# Fitting a nanobody to the helices of an S23 ribosomal protein

The surface this nanobody covers is almost entirely helical. Stretches from near the beginning of the target chain and from its later half come together in one patch, where leucines, an isoleucine, an alanine and a few aromatic rings lie among lysines and acidic side chains. The target is an S23 ribosomal protein from Bacteria candidate phyla.

Target sequence: MLGKVKDVYLLWHSFRNTIPKTQRYSLGQKVDDLFAETIEAIATAAFLTRDQKIPYVRRAIQKVDVLKIFLMILWEAQALDNKKYIALSLPIDEIGTNLGGWSGQLTKQNSPQNRGEK

Starting nanobody (VHH): QVQLVESGGALVQPGGSLRLSCAASGFTLRDNFIRWYRQAPGKEREWVAGIIYEFGYISYEDSVKGRFTISRDDARNTVYLQMNSLKPEDTAVYYCAAADVNAKPPFNPYEYWGQGTQVTVSS

Residues are numbered sequentially along each chain, without an antibody numbering scheme. All structures and outcomes here are computed, so each verdict comes from a model's assessment of the interface and none from an experiment. Each mutant makes one substitution in the parent sequence, meaning the best design so far, and is compared with it.

## 1. What does reversing a charge with E54R do?

Prediction: E54R lowers computed binding.

In the parent sequence, E54 in the binder's CDR2 loop forms a salt bridge with target K83. Arginine would put a positive charge beside that lysine, probably turning attraction into repulsion. The model cannot place the mutant reliably, so its contacts are unknown.

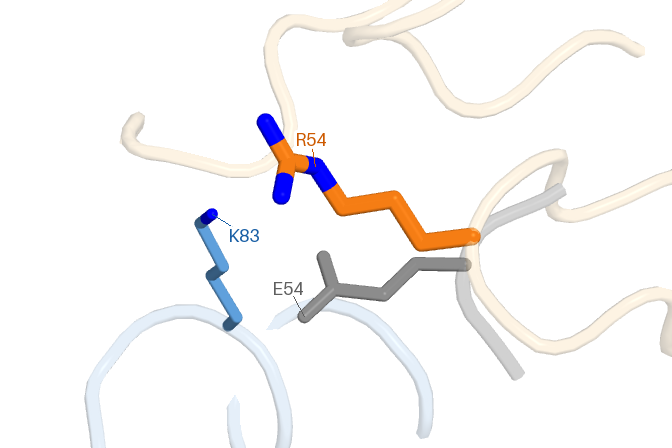
E54R laid onto the parent's pose near target K83, with the old side chain gray, the new one orange and the target residue blue. Here and below, any dashes link polar atoms that lie close in one sampled model; the discussion ignores those that don't recur across predictions.

## 2. How does a neutral amide fare in E54N?

Prediction: Computed binding goes down with E54N.

Asparagine is shorter than glutamate and has no charge to pair with target K83. This mutant's pose is also uncertain. Since both neutralizing and reversing the charge hurt, the salt bridge itself seems to matter, and the binder keeps E54.

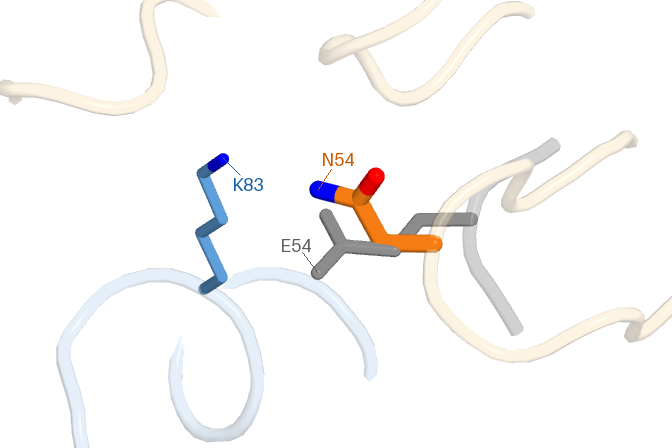
The E54N substitution beside target K83.

## 3. What happens when D100Y puts a ring in CDR3?

Prediction: With D100Y, computed binding falls.

Binder D100 only grazes target I86, and the tyrosine mutant yields no dependable arrangement of the two proteins. So faint a contact does not explain the loss. The aspartate may help shape its own loop.

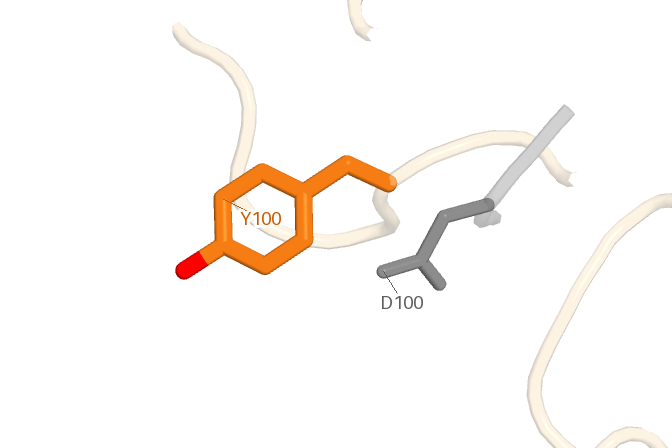
The D100Y substitution, with no target residue near enough to draw.

## 4. Can a branched side chain replace a ring in F55I?

Prediction: F55I brings computed binding down.

F55, in the binder's CDR2, rests against target F15, K83, K84 and A87. A broad ring can cover both an aromatic neighbor and the hydrocarbon stems of lysines. Isoleucine is hydrophobic too, but probably lacks the reach, although the mutant's placement is too uncertain to confirm this.

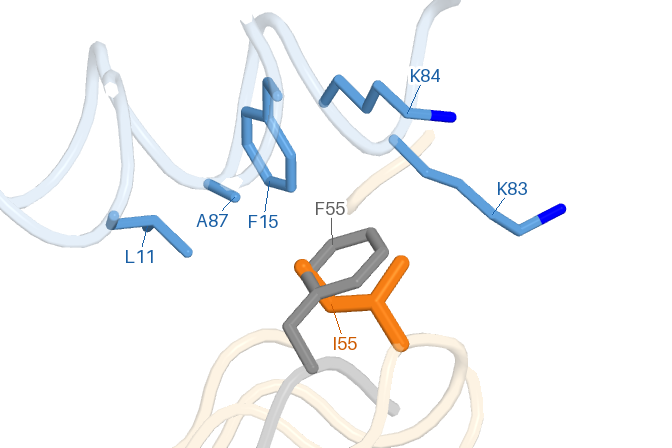
F55I among target L11, F15, K83, K84 and A87.

## 5. What does F33L do in CDR1?

Prediction: Computed binding drops with F33L.

Binder F33 lies on a nonpolar patch formed by target I86, A87 and L90. With leucine, the model finds no convincing pose. Hydrophobic character alone appears insufficient here, and the ring's size or flat shape may be needed.

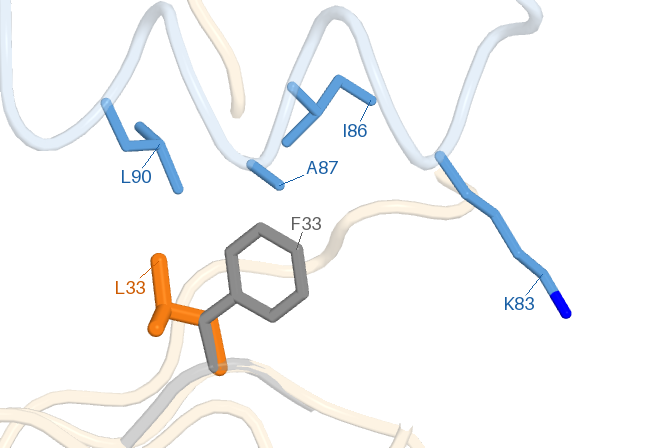
F33L laid onto the parent's pose, with target K83, I86, A87 and L90.

## 6. What does adding a hydroxyl with F33Y change?

Prediction: Computed binding goes up sharply with F33Y.

The binder's ring keeps its contact with target L90 while trading I86 and A87 for P91 and E94, and it now forms a hydrogen bond to that glutamate. Nearby, binder Y57 gains contacts with target V8 and P91.

Tyrosine plausibly suits this spot because it offers a ring to the nonpolar surface and a hydrogen bond donor to the neighboring carboxylate. F33Y is carried forward into the parent sequence.

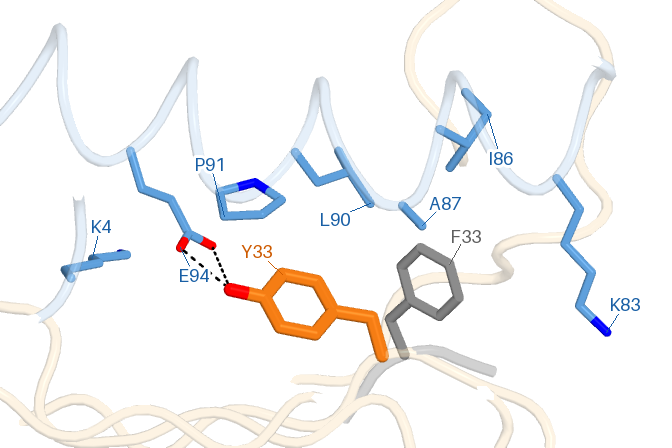
F33Y with target K4, K83, I86, A87, L90, P91 and E94.

## 7. How does the same addition play out in F55Y?

Prediction: F55Y leaves computed binding about level.

In the updated parent, binder F55 touches target L11, F15, K83, K84 and A87. Tyrosine keeps all but K84, while binder Y57 loses touch with target P91. The hydroxyl gains no hydrogen bond to the target, so the ring seems to do the work in either case. F55 stays.

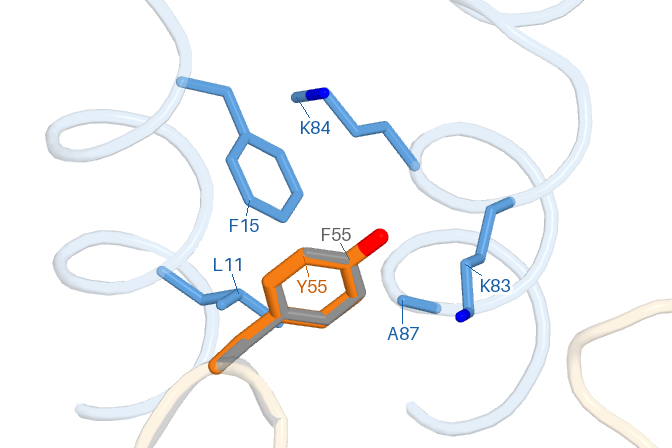
F55Y against target L11, F15, K83, K84 and A87.

## 8. What follows from a smaller side chain in Y33V?

Prediction: Y33V sends computed binding far down.

Valine cannot supply the hydrogen bond from binder Y33 to target E94, and is probably too short to cover target L90 and P91 as the ring does. No trustworthy pose emerges. Together, the variants at this position point to an aromatic ring, preferably with a hydroxyl.

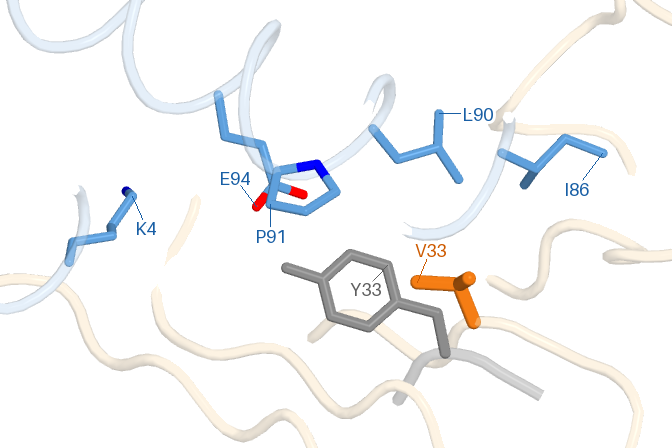
Y33V near target K4, I86, L90, P91 and E94.

## 9. What does a large aromatic bring in E111W?

Prediction: Computed binding declines with E111W.

E111, in the binder's CDR3, has no consistent contact with the target, whereas tryptophan reaches target L90. Binder R35 also gains L90, and binder Y33 picks up target I86 and A87.

However, Y33 loses target P91 and its hydrogen bond to target E94, and binder E54 no longer packs against target K83. The added packing seems to come at the expense of more valuable interactions.

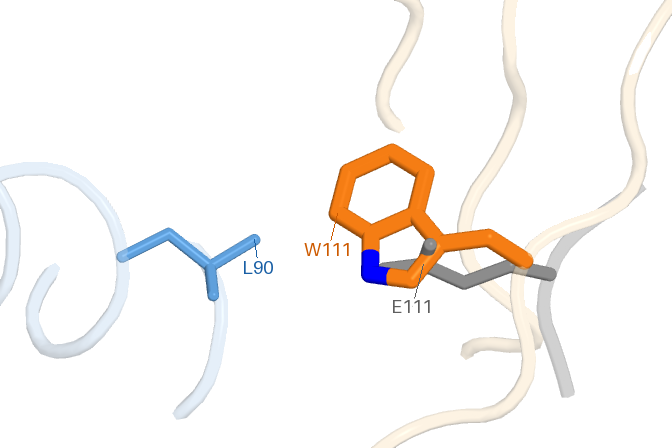
E111W beside target L90, with the parent binder laid onto the new pose.

## 10. Does it matter when N102I turns a polar residue nonpolar?

Prediction: N102I reduces computed binding.

Binder N102, in CDR3, just brushes target K83, and isoleucine makes no lasting contact with the target. An amide may suit the surroundings of a lysine better than a hydrocarbon does, but these contacts are too slight to settle the cause.

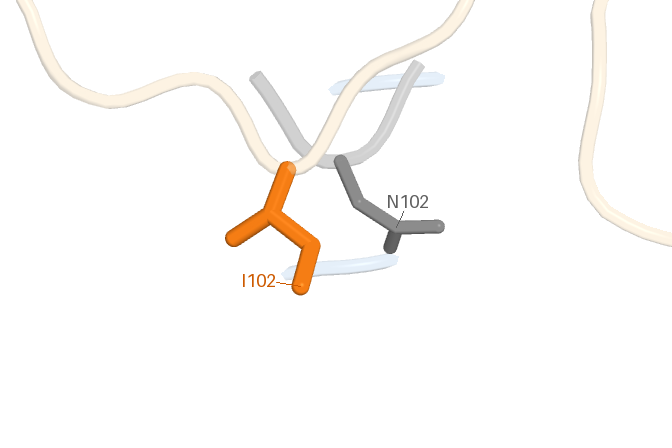
N102I with the parent binder laid onto the new pose and no target residue close enough to show.

## 11. How does the interface respond to S59Y?

Prediction: Computed binding falls steeply with S59Y.

S59, in the binder's CDR2, sits against target D7 and forms a hydrogen bond with it. Tyrosine also has a hydroxyl, but holds it much farther from the backbone on a bulky ring. Crowding is a reasonable guess, though the model gives no reliable structure of this complex.

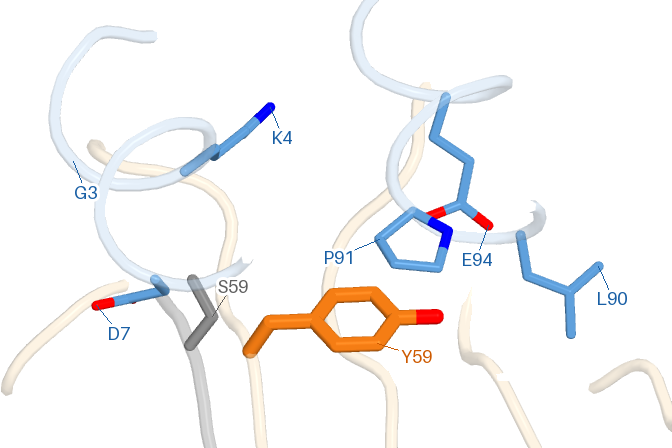
S59Y with target G3, K4, D7, L90, P91 and E94.

## 12. What difference does one more carbon make in V101L?

Prediction: V101L raises computed binding by a large margin.

Binder V101, in CDR3, contacts target K83 and I86. Leucine keeps both and extends to target A87, while its binder neighbor N102 gains a hydrogen bond to K83.

The longer side chain probably fills space along the helix and may settle the loop where that bond can form. V101L joins F33Y in the parent sequence.

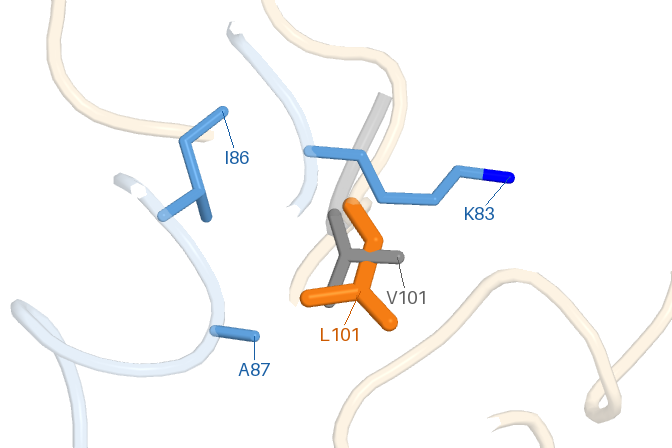
V101L against target K83, I86 and A87.

## 13. What comes of replacing a proline in P105Y?

Prediction: Computed binding holds about steady with P105Y.

P105, in the binder's CDR3, nestles against target W75, N82, Y85 and I86. Tyrosine finds no stable contact, but the adjacent binder P106 takes over W75, Y85 and I86. That handover likely offsets the loss. The parent retains P105.

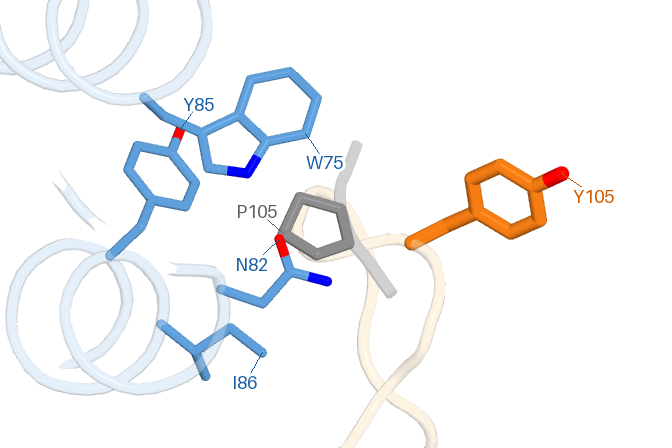
P105Y with target W75, N82, Y85 and I86.

## 14. What does a positive charge do in S59K?

Prediction: With S59K, computed binding goes down a long way.

Lysine still touches target D7 and replaces serine's hydrogen bond with a salt bridge. Binder P106 gains target M72 and W75, and binder K65 no longer sits close to the like-charged target K6. All this looks favorable, but binder N102 loses its hydrogen bond to target K83.

The contacts do not fully explain so large a drop. Taken with S59Y, it suggests that this position needs a small side chain.

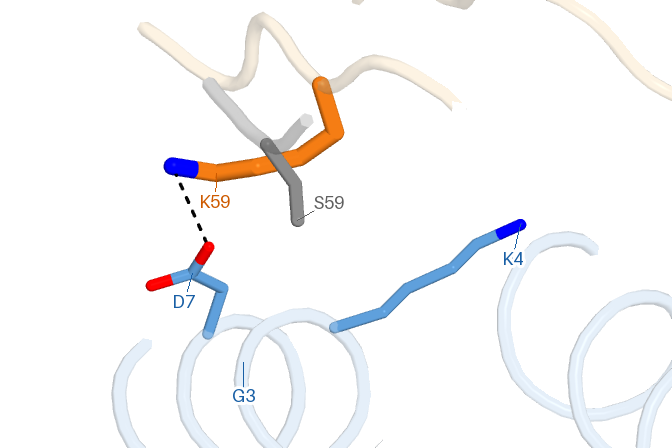
S59K beside target G3, K4 and D7.

## 15. How does P109Y compare with its parent?

Prediction: P109Y makes little difference to computed binding.

Binder P109, in CDR3, leans on target L90, and tyrosine holds no persistent contact in its place. The proline's contribution appears dispensable, perhaps because binder Y33 also covers that leucine. The substitution is not kept.

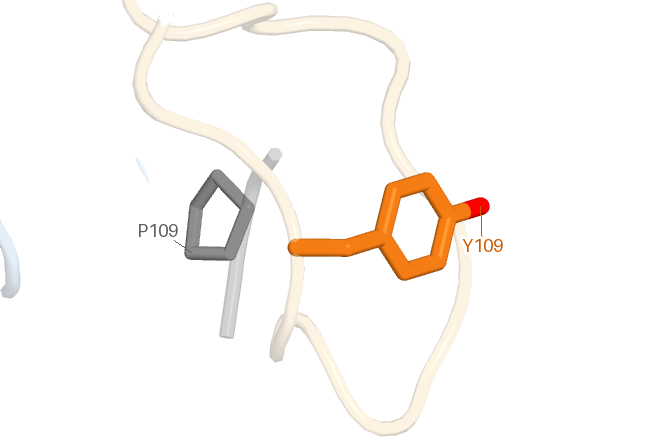
P109Y with the parent binder laid onto the new pose and no target residue within drawing range.

## 16. Can a flexible chain stand in for a ring in Y57M?

Prediction: Computed binding is essentially unchanged by Y57M.

Y57, in the binder's CDR2, lies across target D7, V8, L11 and P91. Methionine preserves all of these contacts except P91. A long nonpolar chain apparently provides the packing that matters here, but with no clear gain, Y57 remains.

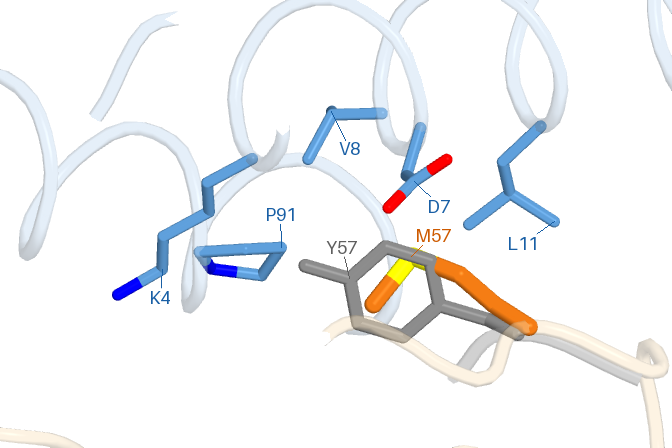
Y57M among target K4, D7, V8, L11 and P91.

## 17. What happens when I52R adds a charge to CDR2?

Prediction: Computed binding plunges with I52R.

Binder I52 meets the small, nonpolar target A87. Arginine is much longer, and its charge is costly to shield from water without an acidic partner. Either size or charge could be responsible, and the mutant's pose is too doubtful to distinguish them.

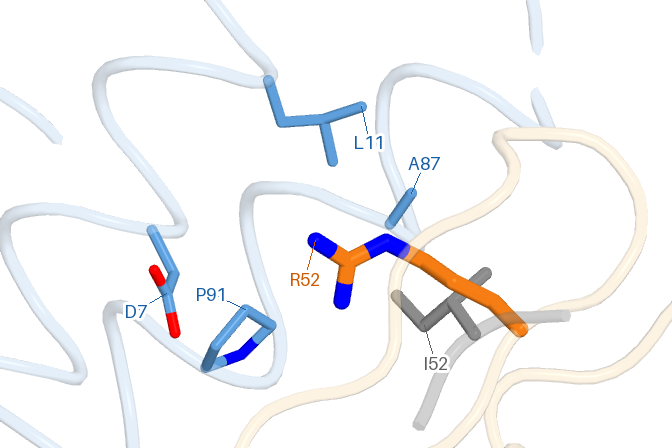
I52R near target D7, L11, A87 and P91.

## 18. Does moving a branch point matter in I58L?

Prediction: I58L keeps computed binding roughly where it is.

Isoleucine and leucine at this binder CDR2 position both make only glancing contact with target D7. A conservative swap so lightly involved in the interface probably changes little that the target encounters. The parent keeps I58.

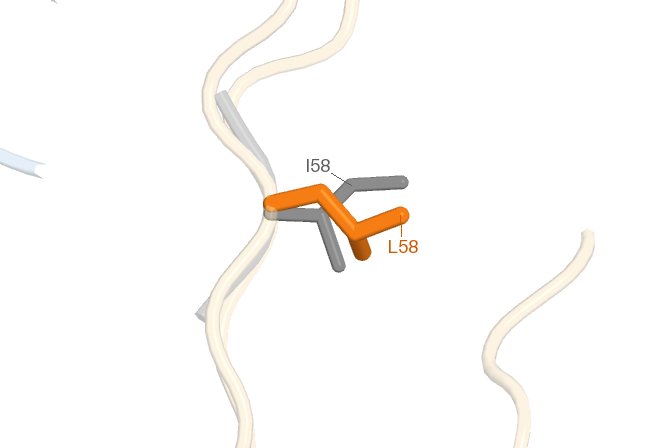
The I58L substitution, with no target residue close enough to appear.

## The resulting design

The best design overall carries F33Y and V101L, and its computed binding is far above that of the start. The model is confident in this interface, though whether the nanobody really binds is unknown.

Final sequence: QVQLVESGGALVQPGGSLRLSCAASGFTLRDNYIRWYRQAPGKEREWVAGIIYEFGYISYEDSVKGRFTISRDDARNTVYLQMNSLKPEDTAVYYCAAADLNAKPPFNPYEYWGQGTQVTVSS

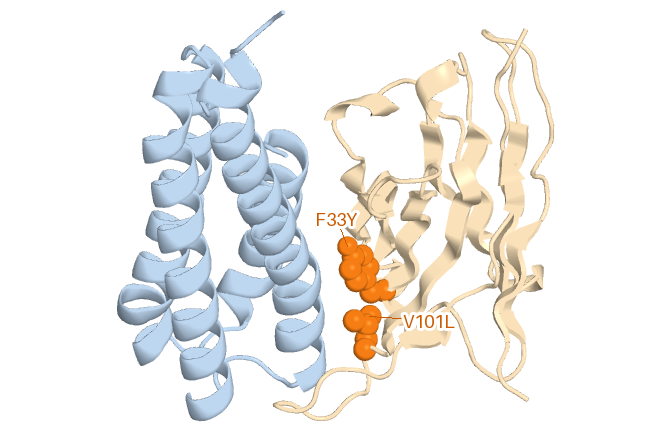
The whole final complex, with the target pale blue, the binder pale orange and the F33Y and V101L side chains as orange spheres.

## What this target wants from a binder

The predictions favor nonpolar packing along the target's helices, paired with well-placed partners for its charged residues. At binder position 33 they prefer tyrosine, which covers target L90 and P91 and forms a hydrogen bond to target E94. Binder R35 and Y37 engage the same glutamate, though neither is varied here. At binder position 101, leucine is favored over valine for covering target K83, I86 and A87.

In the binder's CDR2, the preferred pattern is a nonpolar isoleucine at 52, an acid at 54 facing target K83, an aromatic ring at 55 and a small hydrogen bond donor at 59 facing target D7. Binder position 57 accepts tyrosine or methionine, and positions 58, 105 and 109 tolerate the substitutions tried without benefiting.

The predictions argue against removing the binder's rings at 33 or 55, losing the negative charge at 54, putting arginine at 52 or enlarging 59, even to make a salt bridge. They also disfavor the more hydrophobic replacements tried for binder D100, N102 and E111. On this surface, a new contact has to be weighed against the interactions it displaces, especially the hydrogen bonds to target E94 and K83.